The target is the phage gp6-like head-tail connector protein from Erythrobacteraceae.

Target sequence: MPPDLSGQPLGELKQWLAISTTGEDALLIRLLDTAWQVCLQFTGLSATGWSDLDEALRHGIVRFAAHQYRERDADGGHLPTSIAALWRPYRMVRL

Starting binder: SNAARVRRLLALSQKNKIAVLDFAIQKLENKPDADPEDLETLEETREAVKRDPNSEDYRLFLVNFSSADLKALDEYGKRVAAQ

Predicted starting complex, target first:
């Protein structure tokens, strides 16, 4: 089941972007959902809710969603190195 | 048990933790289809342990292995600790 991104995650993203209105909430939720999926794909973790993630993972999701919001060109979909660095300690390694 | 293996690996000296990480890196380097992000993860963990032998990154690294991989790391860790 997808997490509820419309509560605390949306609030954190809006604070990060300094957005005080609701007109873009649907867009911001879609960006958070994309960032959530990328985080789980990158780490290999299984998580069902926002509160299940450690702070570094949550912070990276908000930052990646903000990155996508601010970037209108090709690199908006690529994972920035600084965000990958936040998530990499949590990555499941296969030997 | 996996809990016992993690405890032993956490108790290693800084030098021996780095040796265990080098062993894991060698295994990935010998694997033709290894994910480059896995190698980067191990290299970053090794650098974190060099800076701080009690780095939380080392603990996080250990809890994400299969039993077989963890067993291999534990066995190697015992060998280097015995030297």
């Amino acid at each position: 089941m997808p997490p509820d991104l419309s509560g605390q995650p949306l609030g954190e993203l809006k604070q990060w972007l300094a957005i005080s209105t609701t007109g873009e909430d649907a867009l911001l939720i879609r960006l958070l959902d994309t960032a959530w999926q990328v985080c789980l794909q990158f780490t290999g973790l299984s998580a069902t809710g926002w509160s299940d993630l450690d702070e570094a993972l949550r912070h990276g999701i908000v930052r990646f969603a903000a990155h996508q919001y601010r970037e209108r060109d090709a690199d908006g979909g690529h994972l920035p190195t600084s965000i990958a660095a936040l998530w990499r300690p949590y990555r499941m390694v296969r030997l | 048990s996996n809990a016992a293996r993690v405890r032993r690996l956490l108790a290693l000296s800084q030098k021996n933790k780095i040796a265990v990480l080098d062993f894991a890196i060698q295994k990935l380097e010998n694997k033709p289809d290894a994910d480059p992000e896995d190698l980067e993860t191990l290299e970053e963990t090794r650098e974190a342990v060099k800076r701080d032998p009690n780095s939380e990154d080392y603990r996080l690294f250990l809890v994400n292995f299969s039993s077989a991989d963890l067993k291999a790391l534990d066995e190697y860790g015992k060998r280097v600790a015995a030297q």

All structures here, and every verdict on whether an edit strengthens, weakens or maintains binding, are computed rather than measured.

The first step is K31L+L60V+N64W. In the starting binder, K31 hydrogen-bonds to the backbone of target R94 and rests against L95, while L60 lies on target P89 and Y90, and N64 on target M92. Together the edits are expected to hurt badly, and the start remains the working design. The variant cannot be placed reliably on the target. A lost hydrogen bond or an oversized tryptophan could be responsible, but the effects cannot be separated.

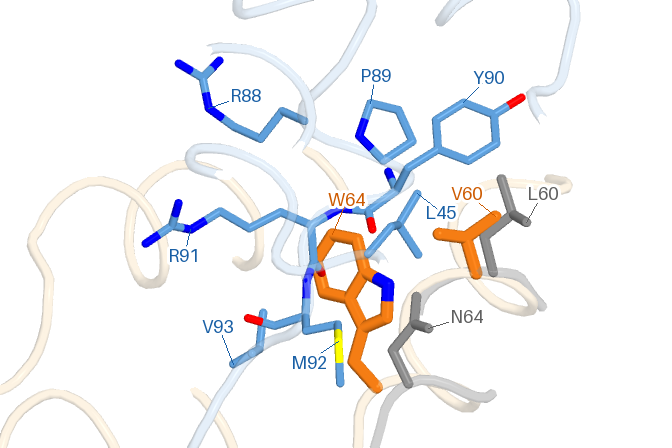
N64W and L60V, overlaid on the earlier pose near target P89, Y90 and M92, with old side chains gray, new ones orange and target residues blue. In every panel, a dashed line is a polar contact in that particular model; the text goes by what most predictions agree on, which may be fewer bonds.

Next comes F61V+N64F+D69L. Binder F61 grazes target P89, N64 meets target M92, and D69 both touches target L95 and hydrogen-bonds to its backbone. This set is also expected to hurt greatly and is dropped. No dependable bound arrangement emerges. Leucine cannot supply the aspartate's hydrogen bond, though that is only one possible cause.

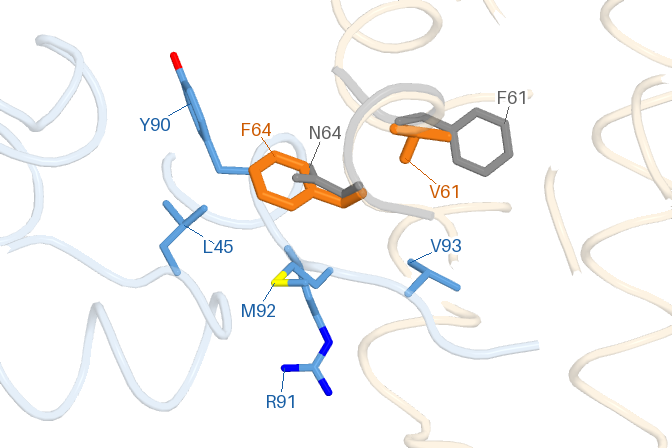
N64F and F61V, overlaid on the earlier pose near target Y90, M92 and V93.

In A24V+E37Y+D38V, the alanine being replaced touches target L95. On binder helix 3, E37 forms a salt bridge with target R88 and leans on F42 and R91, while D38 pairs with target R91 and touches V93. The combination is expected to hurt severely and is discarded. Its placement is uncertain, plausibly because two acids facing the target's arginines disappear at once.

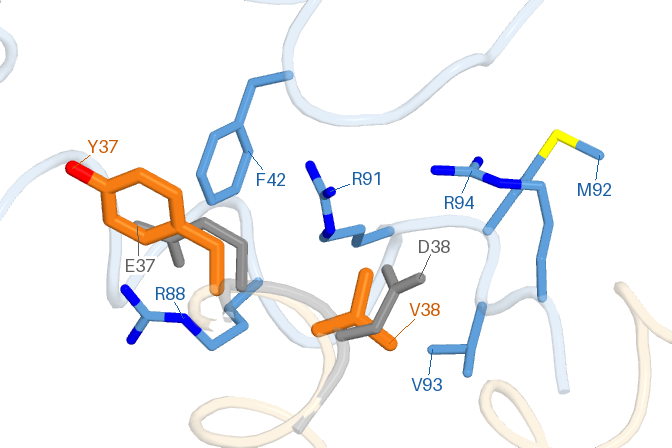
E37Y and D38V, overlaid on the earlier pose beside target F42, R88, R91 and V93.

L28F changes a helix 2 leucine that only brushes target R94 and L95. Even alone, the edit is expected to hurt a great deal, so leucine stays. The new contacts cannot be trusted, but there may be too little room for a rigid ring beside the end of the target chain.

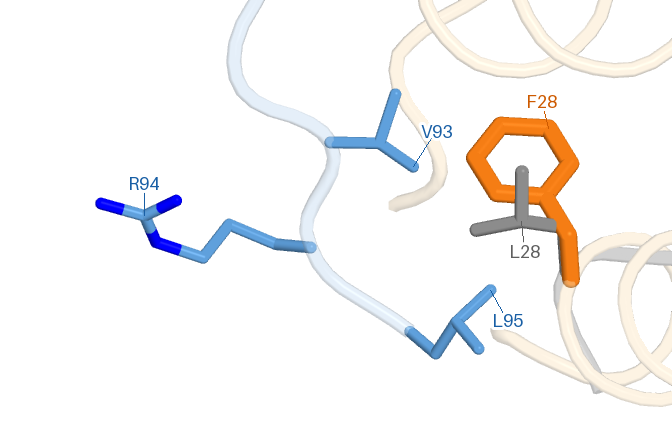
L28F with target V93, R94 and L95.

D35N takes the charge off a binder loop residue that forms a salt bridge with target R91. Little difference is expected, and D35 is retained. The asparagine scarcely reaches R91, and binder K31 loses its hydrogen bond to target R94, so neither interaction seems essential in this design.

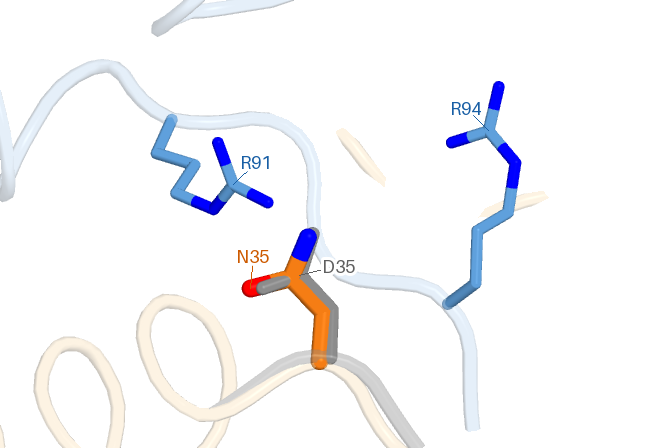
D35N with target R91 and R94.

F65Y adds a hydroxyl to a binder loop ring lying against target V93 and L95. Predicted binding holds about level, and the edit is not kept. Tyrosine touches the same two residues, suggesting that the hydroxyl is tolerated but contributes little.

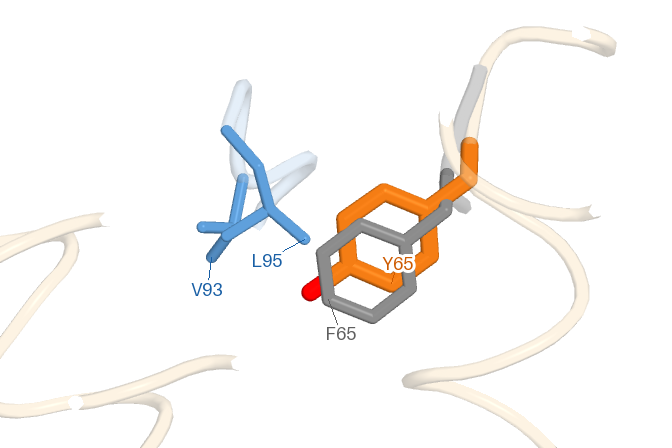
F65Y with target V93 and L95.

L42V shortens a helix 3 side chain in contact with target V93. This is expected to help greatly, and the variant becomes the working design. Valine still touches V93, and binder F61 now settles against it too. The smaller side chain may let the surrounding hydrophobic residues close more snugly around the target's valine.

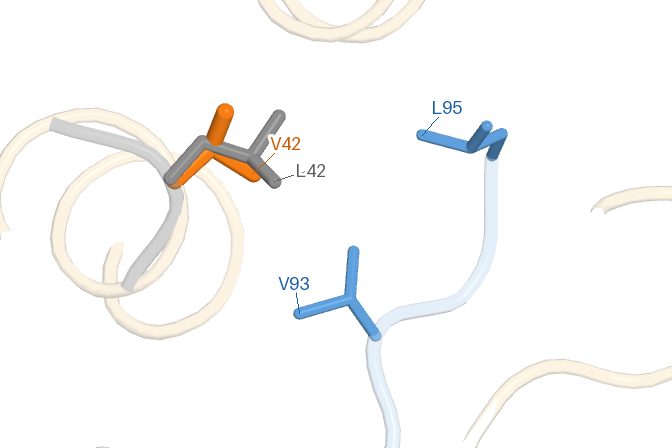
L42V with target V93 and L95.

F61Y then alters that helix 4 phenylalanine resting on target V93. The edit is expected to hurt sharply and is set aside. Tyrosine still meets V93, so the contacts do not explain the loss. Its hydroxyl may be hard to accommodate among the present neighbors.

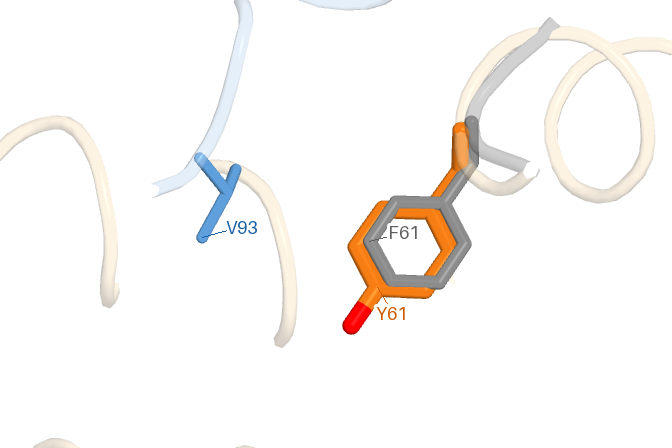
F61Y with target V93.

E37M+V42K+L73D replaces the acid paired with target R88, the valine against target V93, and a helix 5 leucine against target L95. The trio is expected to hurt heavily, leaving the working design unchanged. No reliable complex is modelled. Burying charges against hydrophobic side chains is usually costly, and the missing salt bridge may add to the damage.

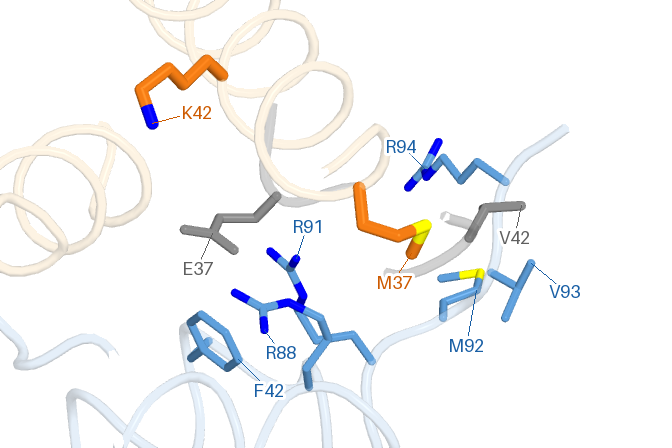
E37M and V42K with target F42, R88, R91 and V93.

D57Q edits a helix 4 aspartate that sits against target P89. It is expected to help, and it joins L42V in the working design. Glutamine keeps the same partner. Proline offers an acid no counter-charge, so a longer, neutral side chain probably suits its nonpolar ring better.

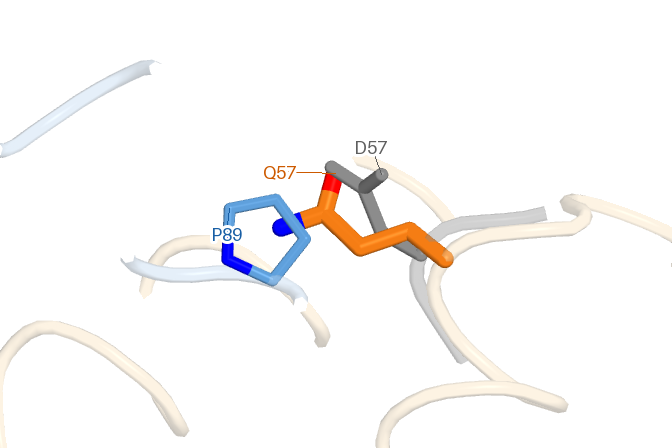
D57Q with target P89.

E40V replaces a helix 3 glutamate that lies along target R88 without forming a salt bridge. It is expected neither to help nor to hurt, and is not adopted. Valine also touches R88, which suggests that this contact does not depend on charge.

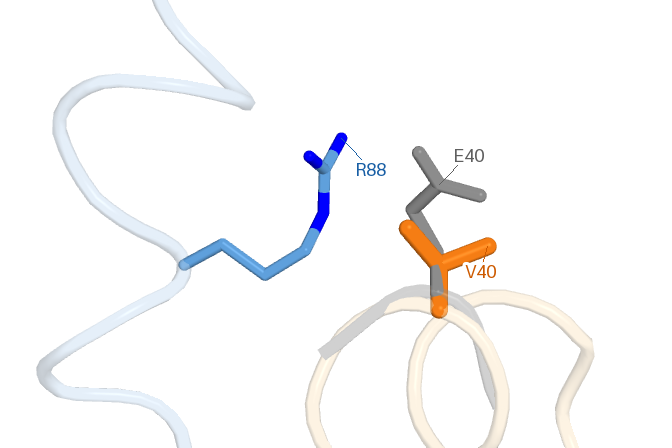
E40V with target R88.

E37M now appears alone, at the glutamate that bridges to target R88 and touches F42 and R91. It is expected to hurt badly, so E37 remains. Methionine preserves the contacts with F42 and R91 but loses the salt bridge, the likeliest cause. Binder N64 also gives up a hydrogen bond that it makes to the backbone of target Y90 in the working design.

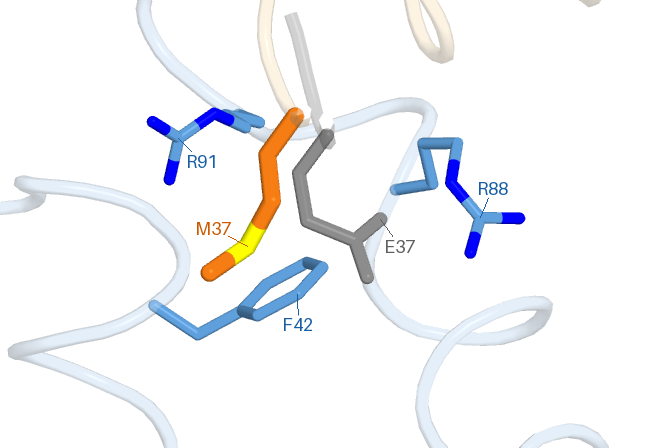
E37M with target F42, R88 and R91.

In E40I+A48S+F65Q, binder E40 starts against target R88, A48 on helix 3 has no lasting target contact, and F65 covers target V93 and L95. No real change is expected, and the set is left behind. Isoleucine keeps the R88 contact, serine stays clear of the target, and glutamine only skims V93 and L95. The bond from binder N64 to target Y90 disappears again, so both it and the ring at 65 appear dispensable, unless the edits offset one another.

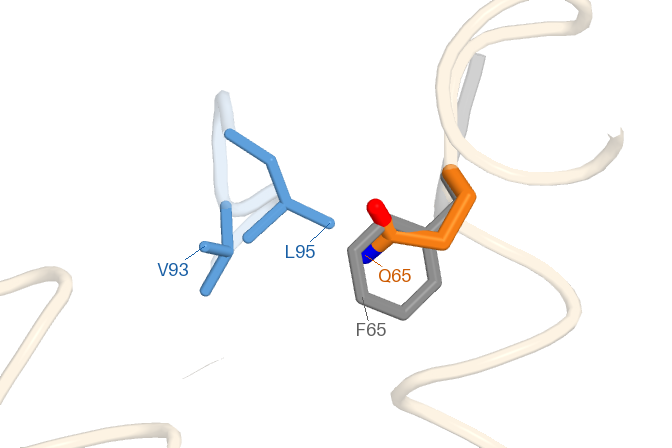
F65Q with target V93 and L95.

E40I+F61Y+F65L revisits binder E40, on target R88, and F65, on target V93 and L95, along with F61, which by now only grazes target P89 and V93. The combination is expected to help, and all three edits enter the working design. I40 touches R88, Y61 rests on V93, and L65 makes just a glancing contact with V93. Since F61Y alone was strongly unfavorable, context evidently matters. Perhaps the smaller residue at 65 makes room for tyrosine, but positions 40 and 57 also differ from that earlier step, so no single edit can take the credit.

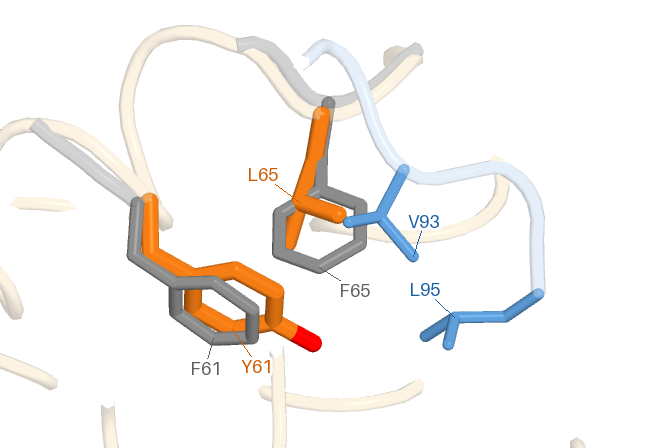
F61Y and F65L with target V93 and L95.

K27A+L28A+E37N trims two helix 2 residues that now lie against target L95 and replaces the acid bridging to target R88. These edits are expected to hurt greatly and are rejected. A27 hardly reaches L95, A28 loses steady contact, and N37 offers R88 a hydrogen bond while still touching target F42 and R91. Binder V42 also leaves target V93, and binder K31 comes near the like charge of target R94. Looser packing and poorer charge pairing probably both contribute.

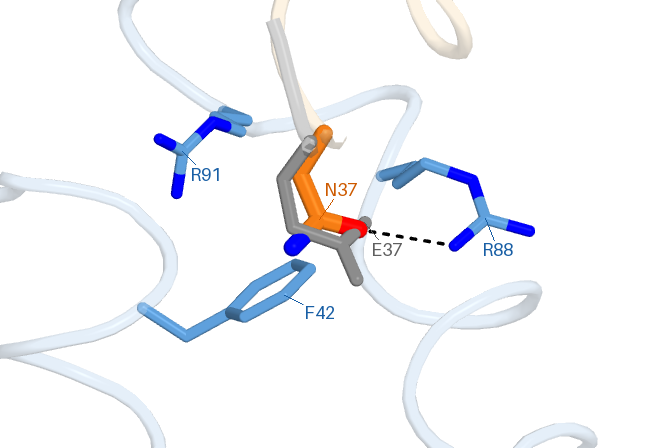
E37N with target F42, R88 and R91.

D35F puts an aromatic ring in place of the loop aspartate paired with target R91. The swap is expected to hurt severely, and aspartate stays. The variant has no trustworthy position on the target. Because asparagine was tolerated here earlier, the ring's bulk or hydrophobicity is a likelier cause than the lost charge alone.

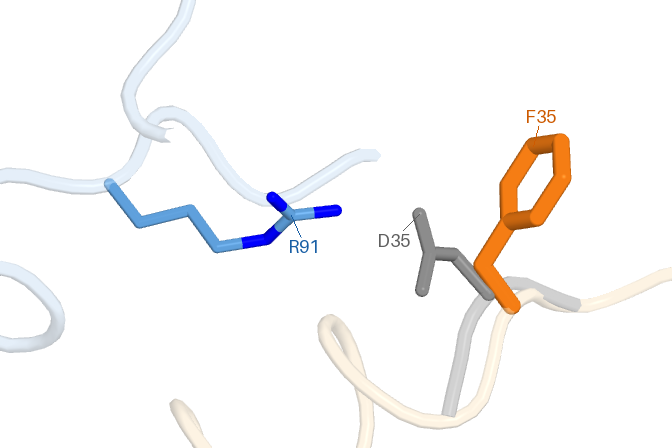
D35F, overlaid on the earlier pose beside target R91.

L28A, on its own, cuts back the helix 2 leucine touching target L95. It is expected to hurt, though less than the triple edit that included it, and is not carried forward. Alanine only brushes L95, while binder V42 and L73 lose their contacts with target V93 and L95, respectively. Leucine seems to support the whole hydrophobic cluster, with alanine too small and phenylalanine perhaps too large.

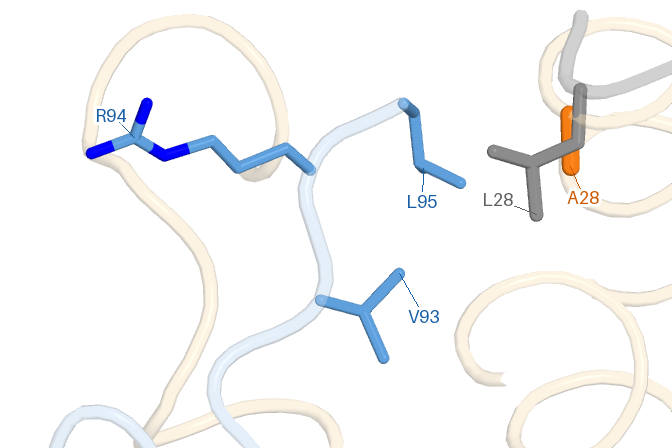
L28A with target V93, R94 and L95.

N16D adds a negative charge at a helix 2 position with no persistent target contact. Binding is expected to stay much the same, and N16 is kept. Aspartate makes no steady contact either, presumably because the site lies away from the interface.

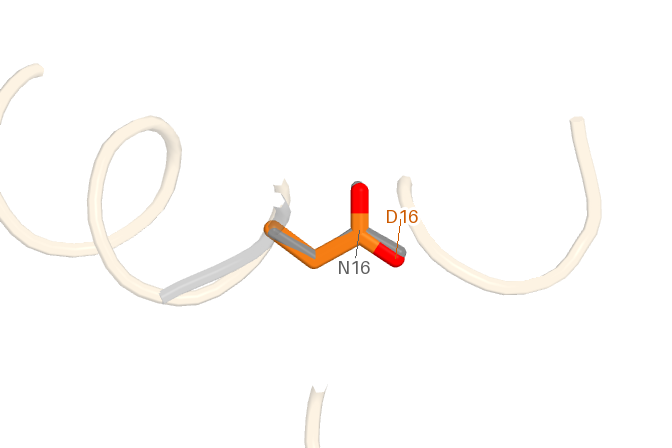
N16D, with no target residue near enough to be drawn.

The best design overall carries E40I+L42V+D57Q+F61Y+F65L, which together are expected to help greatly relative to the start.

Final binder: SNAARVRRLLALSQKNKIAVLDFAIQKLENKPDADPEDLITVEETREAVKRDPNSEQYRLYLVNLSSADLKALDEYGKRVAAQ

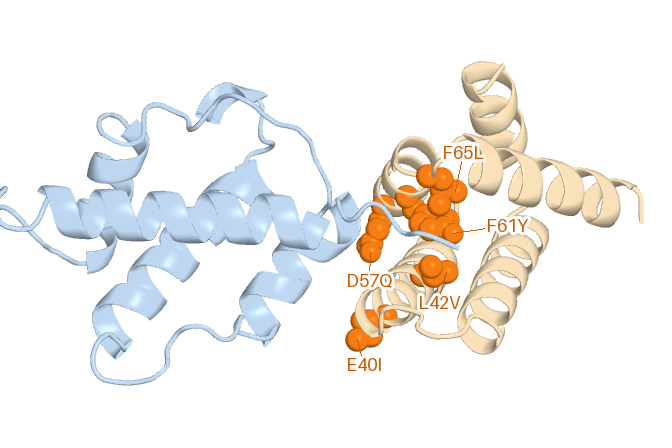
The whole final complex, with the target pale blue, the binder pale orange and side chains that differ from the start as orange spheres.

The predictions favor a binder that grips the target's C-terminal stretch, R88 to L95, with acids for its arginines and closely fitted hydrophobic side chains for V93 and L95. The best-supported charge is binder E37, paired with target R88, since every variant replacing it fares far worse. Binder E44 also pairs with R88, and D35 and D38 with target R91. Position 35 accepts a small neutral amide, and position 40 needs no charge.

Around target V93, the predictions prefer valine to leucine at binder position 42, next to T41. Target L95 is surrounded by binder A24, K27, L28, K31, D69 and L73, with leucine the best residue tried at 28. K31 and D69 also hydrogen-bond to the target backbone, though neither is edited alone. Along helix 4, glutamine is preferred to aspartate at 57 against target P89, while L60 covers target P89 and Y90 and N64 meets target M92. Tyrosine at 61 is favored only in the company of I40, Q57 and L65.

The predictions argue against neutralizing binder position 37, putting a phenyl ring at 28 or 35, or shrinking 28 to alanine. More tentatively, they also disfavor charges at binder positions 42 and 73, which face the target's hydrophobic side chains.